Side-chain replacements in an antibody Fv directed at a putative sulfur carrier protein

The starting design is an antibody Fv modelled against a putative sulfur carrier protein from the Terrabacteria group. Its heavy chain lies across the target's strands and C-terminal tail, while its light chain meets a short helix and the flanking loops. All structures and binding outcomes described here come from computation, not measurement.

Target sequence: MARVLLPSALRPYADGAHELDIEGPTLRDVLDTLRTRSPALERRLRDERGTLRRYVNFYIDGDECRTLDGVDTPLSATTELMIIPAVAGG

Starting design: VH: QVQLVQSGAEVKKPGASVKVSCKASGYNFDNDFMNWVRQAPRQGLEWMGMIISLYDVTRYAQKFKDRVTMTRDTSTSTVYMELSSLRSEDTAVYYCARMAHDPDIRGLDYWGQGTLVTVSS VL: DIVMTQTPLSLSVTPGQPASISCRSSESLVRSRGITLFYWYLHKPGQPPQLLIYLASNRYSGVPDRFSGSGSGTDFTLKISRVEAEDVGVYYCMQSRQLPYTFGGGTKVEIK

Computed backbone of the complex, before any changes:
Amino acid sequence: MARVLLPSALRPYADGAHELDIEGPTLRDVLDTLRTRSPALERRLRDERGTLRRYVNFYIDGDECRTLDGVDTPLSATTELMIIPAVAGG
Amino acid sequence: QVQLVQSGAEVKKPGASVKVSCKASGYNFDNDFMNWVRQAPRQGLEWMGMIISLYDVTRYAQKFKDRVTMTRDTSTSTVYMELSSLRSEDTAVYYCARMAHDPDIRGLDYWGQGTLVTVSS
Amino acid sequence: DIVMTQTPLSLSVTPGQPASISCRSSESLVRSRGITLFYWYLHKPGQPPQLLIYLASNRYSGVPDRFSGSGSGTDFTLKISRVEAEDVGVYYCMQSRQLPYTFGGGTKVEIK
């Protein structure tokens, strides 16, 4: 299971949880699992076509996924996925 | 406008500790990856570590892992770097530098003014 | 740790002439999808380092077009088409492909 850390703005969509343990060998698989378990949370991370929202960064063990394999980036049981909003201005 | 303002110069004796602050303004500190980079006299730049402010997660260079502690205070938008068991080789200018939040850049885009730490007997 | 090796260690350049600085990494800095996690910084006397080139070839905001970066994989070059007095300082390459982030040893550029 990958450990998924949530910013405060997303915690209401996960019953207040600060983090989730989600099964998935890739980022795509973890997000697909989230769609099943917490569709409102997943909606804030991907659009209806399954594209990652431009204003959300996905850090996999400290590297943002778009510098890796994107949604196909492999995850492991020791992986820490940090979700960080990309805010405009400073 | 993004600003990183560091605490003033310090003089320390070997074996002491130093704690340097870096106050951020003009952007959302919570989403920050603050890095610390130092430069000893006549030396190059050396990355020491970073703190991810949103999650209070730290990553240290192995060289400093046993002597460095990075912390943050979200209420004051301030990051601290503490280096213990100081040696003369730790005499350097210490910079904080943020990771660009723009996913198209991903480099250290804004730097503090630097803090000179002098370690002498 | 990825070792970043810069050459030359110093350059003395006549104003208006070109300059070229090389950096080589001990491992490829290219990720999947072709993203190259490589940067050039300029450290002017009395100032903090400033970002010049990001992702190997892109000029950061406000950087003059006389600066250009090129290369991929392990071999990278910074070119200054016409060196000016304000370009004096120490140039550093940096990688962020993996922790720890590492810098090259620096190339000092002076006007002769």

Numbering is sequential along each chain; antibody residues are marked heavy or light, and unmarked residues belong to the target. Heavy Y55 lies against the strands, with heavy I52 on M82 and heavy F33 on Y59 and I84. Heavy R106 and light R31 form salt bridges with E64 and D63, respectively. Each step modifies the parent sequence, meaning the best design so far.

Step 1. Heavy M99E accompanies light R33N. The methionine has no persistent target contact, and the arginine rests on D69. Predicted affinity is essentially unchanged, so the parent sequence stays. Light N33 hydrogen-bonds to the backbone of R66 and L68, perhaps trading one modest interaction for another, while heavy E99 finds no steady partner.

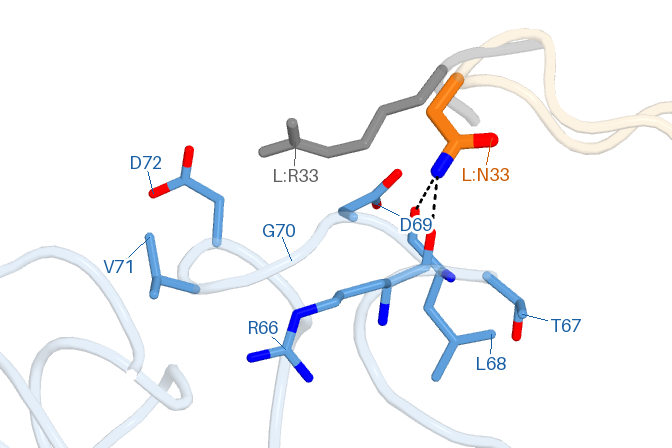
Light R33N near target R66, L68 and D69, with the old side chain gray, the new one orange and target residues blue. The close-ups each come from a single predicted structure, whose polar contacts are dashed; a bond that most other predictions lack is treated as absent in the text.

Step 2. Heavy Y55R/R106S replaces the tyrosine that hydrogen-bonds to the L5 and I83 backbone amid L5, L6, M82 and I84, and the arginine that meets E64 and T67. Computed binding goes down sharply. The variant cannot be placed reliably, but both burying a charge among nonpolar residues and giving up a salt bridge could be costly.

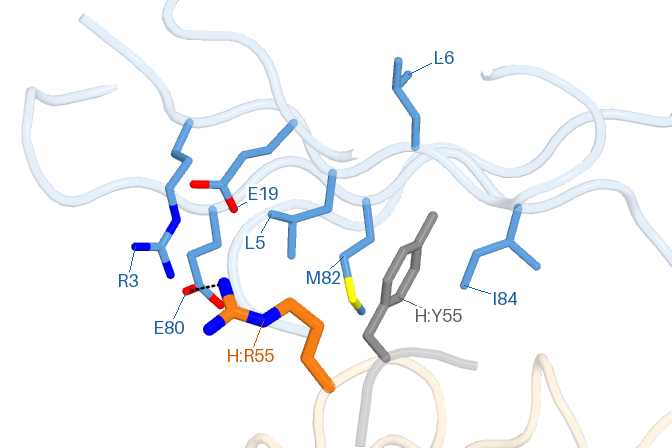
Heavy Y55R beside target L5, L6, M82 and I84.

Step 3. Heavy L54F/Y55F enlarges the CDR-H2 leucine touching P7 and I84 and removes the hydroxyl from its backbone-bonded neighbour. The pair is expected to reduce affinity. No dependable pose emerges, leaving lost hydrogen bonds and crowding near P7 as possible causes.

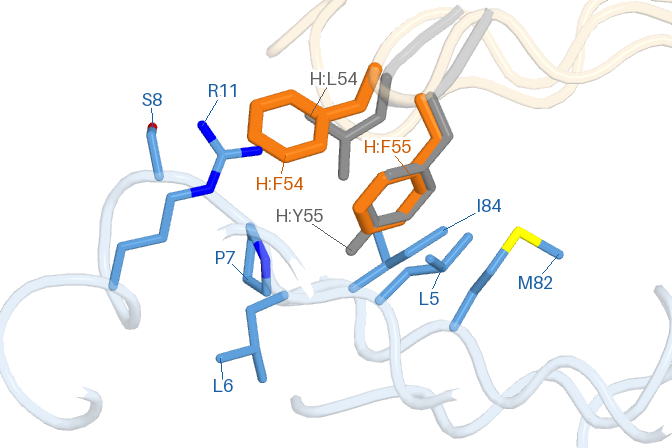
Heavy L54F/Y55F with target L5, P7, M82 and I84.

Step 4. Heavy G26F/V57T alters a CDR-H1 glycine without steady target contact and a CDR-H2 valine that grazes E80. Predicted affinity falls. The variant's placement is uncertain, and the sparse original contacts do not explain the result.

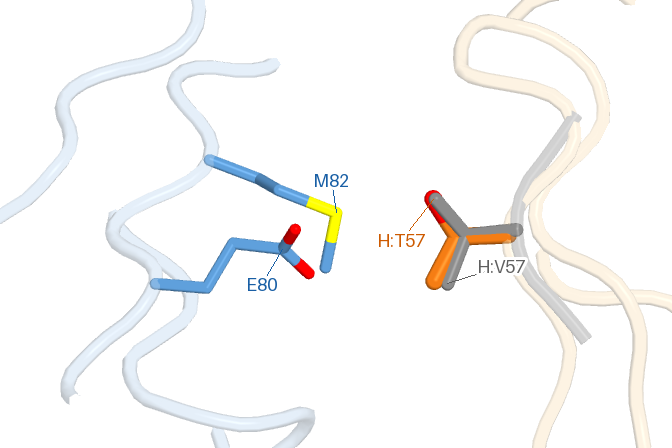
Heavy V57T near target E80 and M82.

Step 5. Heavy N31Y/D32Y puts two tyrosines into CDR-H1. The asparagine touches I84 and hydrogen-bonds to the P85 backbone, whereas the aspartate has no regular partner. Computed binding goes up greatly, and this becomes the parent sequence. Heavy Y31 lies against I84, P85 and V87, and heavy Y32 brushes V87 and G89. Aromatic rings probably suit this largely nonpolar stretch better than small polar groups, although their contributions cannot be separated.

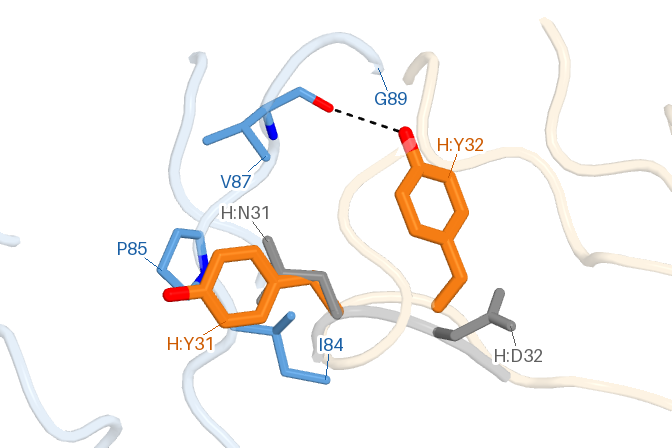
Heavy N31Y/D32Y alongside target I84, P85, V87 and G89.

Step 6. Heavy G26N/Y55L changes a glycine now skimming G90 and the tyrosine bonded to L5 and I83. Predicted affinity falls steeply. The new contacts are uncertain, but leucine preserves nonpolar character without the ring or hydroxyl, suggesting that hydrophobicity alone may be insufficient here.

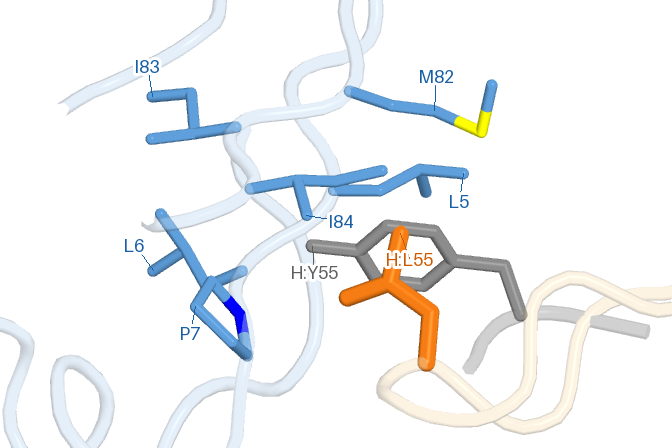
Heavy Y55L among target L5, L6, M82, I83 and I84.

Step 7. Heavy I52V/Y55N shortens two CDR-H2 side chains, both in contact with M82 and I84. This is expected to reduce affinity greatly. With no trustworthy pose, one inference is that the smaller residues leave nonpolar surface uncovered and that asparagine cannot reach the tyrosine's backbone partners.

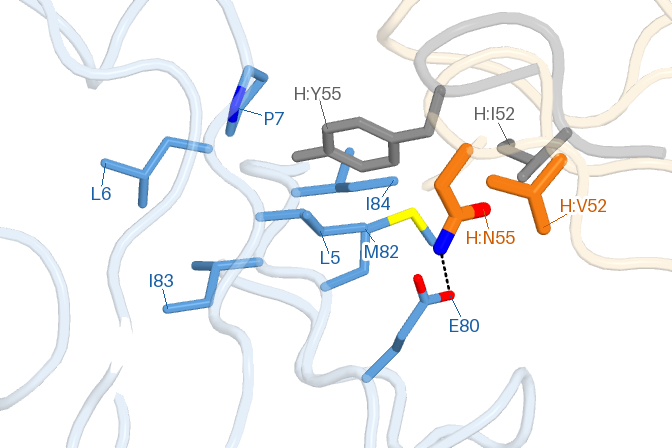
Heavy I52V/Y55N facing target L5, M82, I83 and I84.

Step 8. Heavy Y31L/Y55I exchanges two rings for branched aliphatic groups, the first at I84, P85 and V87, the second at L5, L6 and M82 through I84. Computed binding goes down by a wide margin. The geometry is unresolved, though losing broad aromatic surfaces and the hydrogen bonds of heavy Y55 is a plausible cause.

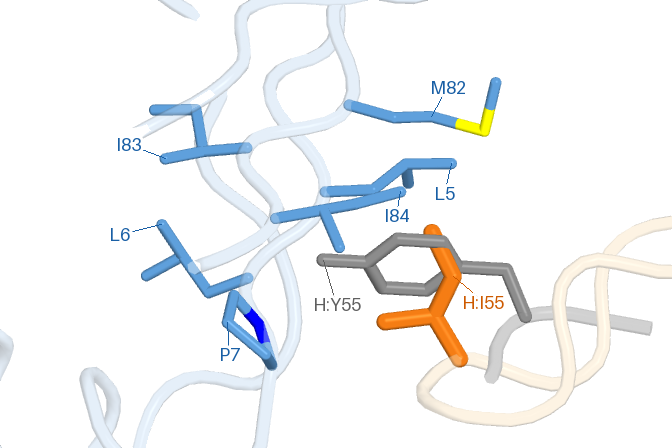
Heavy Y55I near target L5, P7, M82 and I84.

Step 9. Heavy I52Y/Y55W enlarges the two residues that share M82 and I84. A large fall in predicted affinity follows, and the Fv has no reliable placement. The rings may crowd each other, and tryptophan is unlikely to reproduce the hydroxyl's bonding geometry.

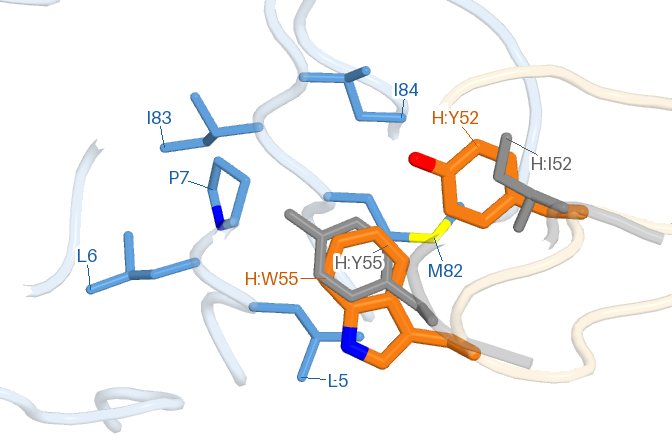
Heavy I52Y/Y55W beside target L5, M82, I83 and I84.

Step 10. Heavy H101N/D104E changes CDR-H3, where the histidine hydrogen-bonds to N57 and the aspartate forms a salt bridge with R54. The pair is expected to enhance affinity and is carried forward. Heavy N101 makes a backbone hydrogen bond to N57, bonds to the main chain of P85 and V87, and touches A86; heavy R106 also gains a bond to N57. Heavy E104 has no lasting contact in this model. The asparagine's fit to exposed backbone is a likely explanation, though it is not tested alone.

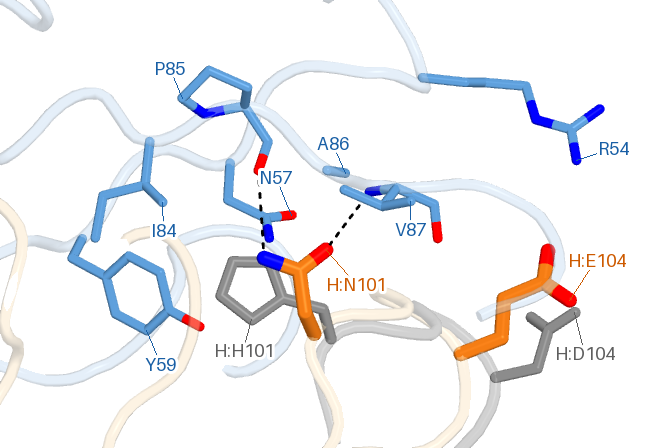
Heavy H101N/D104E with target R54, N57, P85, A86 and V87.

Step 11. Heavy Y31L/P103A replaces the tyrosine on I84 and P85 and a proline lightly touching R54, N57, R66 and A86. Computed binding goes down. The leucine keeps only P85, and the alanine just reaches E64. Reduced coverage of I84 or a more flexible CDR-H3 could be responsible.

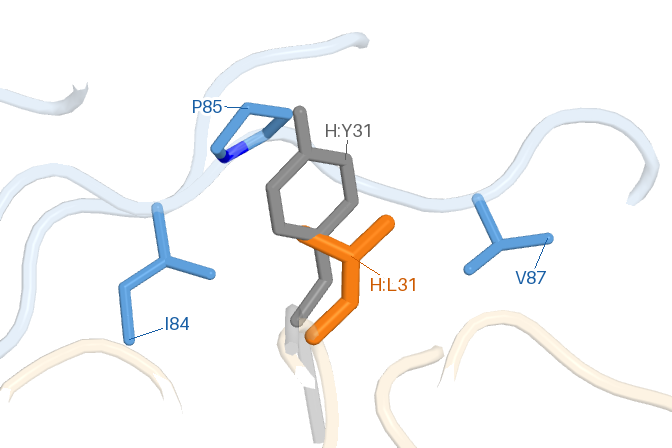
Heavy Y31L next to target I84, P85 and V87.

Step 12. Heavy L54Q/V57K introduces polar side chains where leucine now contacts I84 and valine contacts M82. Predicted affinity rises, giving a new parent sequence. The glutamine rests on P7, while the lysine runs along L5 and takes over a salt bridge with E80 from heavy R59. Lysine's long aliphatic stem and charged tip appear to suit this mixed surface, despite the nearby positive charge of R3, but the glutamine may contribute too.

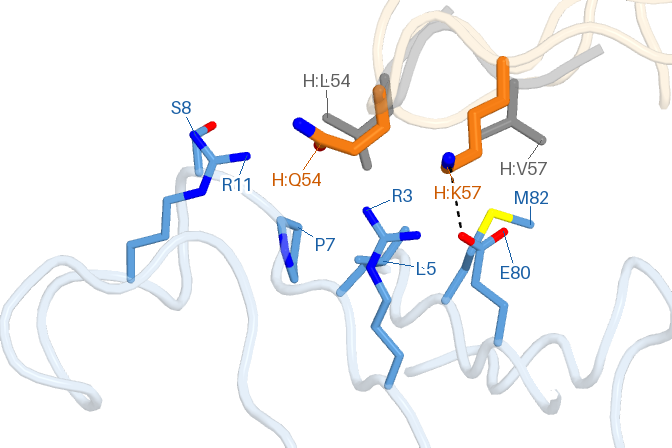
Heavy L54Q/V57K near target R3, L5, P7 and E80.

Step 13. Heavy D102G comes with light S32N. The aspartate lies along A88, G89 and G90, bonding to the G89 backbone, and the serine hydrogen-bonds to D69. Together the replacements are expected to reduce affinity. The glycine makes a backbone hydrogen bond to Y59 but gives up the tail, while light N32 keeps the D69 bond and adds contact with L68. A looser hold on the tail seems the likelier cause.

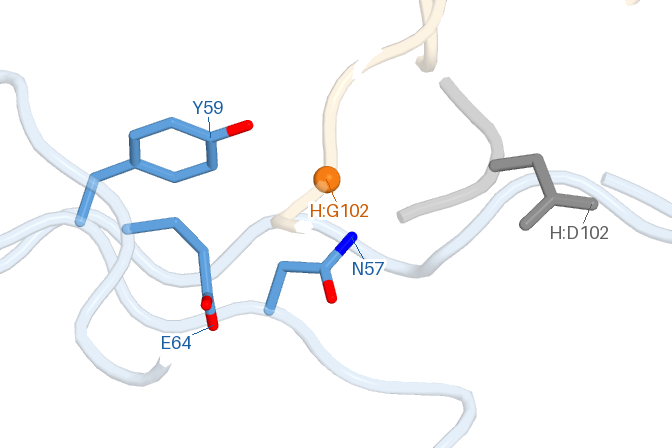
Heavy D102G near target N57, Y59 and E64, with the old binder superimposed on the new pose.

Step 14. Heavy Y55F is paired with light R33D, altering the tyrosine bonded to L5 and I83 and an arginine resting on L68 and D69. Predicted affinity falls sharply. Phenylalanine keeps the ring's nonpolar contacts but loses the hydrogen bonds. Light D33 only grazes R66, and light R31 loses its salt bridge with D63. Both the missing hydroxyl and a negative charge beside acidic loops may matter.

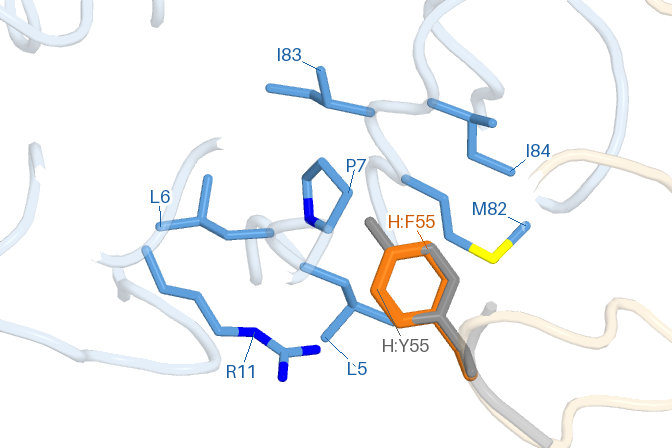
Heavy Y55F among target L5, L6, P7, M82, I83 and I84.

Step 15. Heavy Q54E/R106D places acids at the glutamine touching P7 and the arginine engaging E64 and T67. Computed binding goes down greatly. Heavy E54 keeps P7, bonds to the S8 backbone and forms a salt bridge with R11, but heavy D106 has no stable partner and CDR-H3 loses contacts with G89 and G90. Charge reversal opposite E64 probably outweighs any local gain.

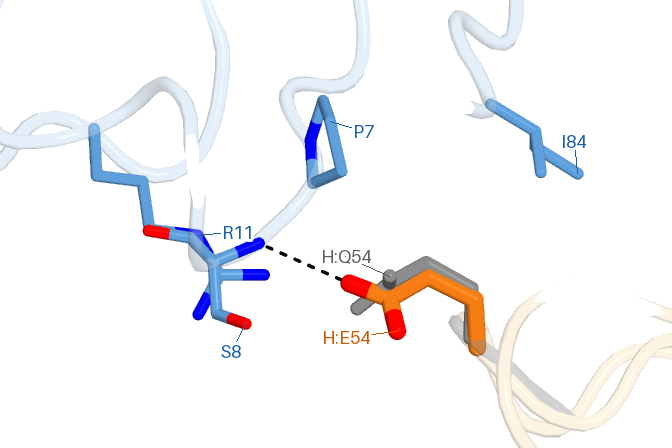
Heavy Q54E beside target P7, S8 and R11.

The best design of the series is that of step 12, carrying heavy N31Y/D32Y/L54Q/V57K/H101N/D104E and an unchanged light chain. Its predicted affinity is far above that of the start. Its interface is modelled with confidence and includes a salt bridge between heavy E104 and R54.

Final design: VH: QVQLVQSGAEVKKPGASVKVSCKASGYNFDYYFMNWVRQAPRQGLEWMGMIISQYDKTRYAQKFKDRVTMTRDTSTSTVYMELSSLRSEDTAVYYCARMANDPEIRGLDYWGQGTLVTVSS VL: DIVMTQTPLSLSVTPGQPASISCRSSESLVRSRGITLFYWYLHKPGQPPQLLIYLASNRYSGVPDRFSGSGSGTDFTLKISRVEAEDVGVYYCMQSRQLPYTFGGGTKVEIK

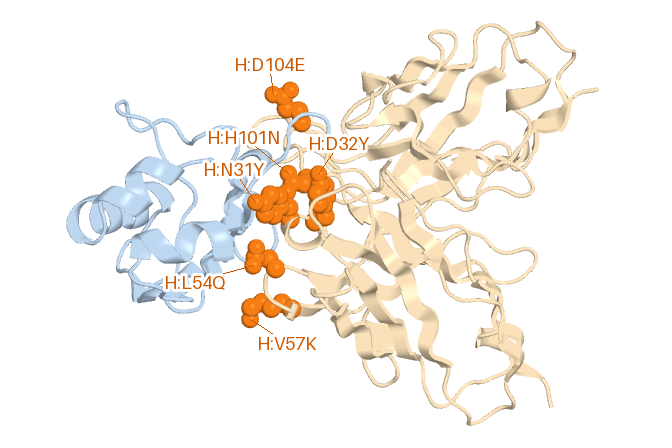
The final complex, with the target pale blue, the binder pale orange and side chains differing from the start as orange spheres.

The predictions favor a binder built around heavy Y55, whose ring covers the nonpolar patch of L5, L6, P7, M82 and I84 while its hydroxyl can bond to backbone. Every variant replacing it has lower predicted affinity, although each also carries a second replacement. Around it, the favored arrangement has an aliphatic heavy I52 on M82, glutamine at heavy 54 beside P7, and lysine at heavy 57 facing E80. Along the tail, the predictions favor tyrosines at heavy 31 and 32, with short polar side chains at heavy 101 and 102 to engage the main chain. Opposite D63 and E64, they favor keeping the positive charges of light R31 and heavy R106. They argue against resizing heavy Y55 or removing its hydroxyl, trimming the side chains that hold the tail, and placing acids against the region from D63 to D69.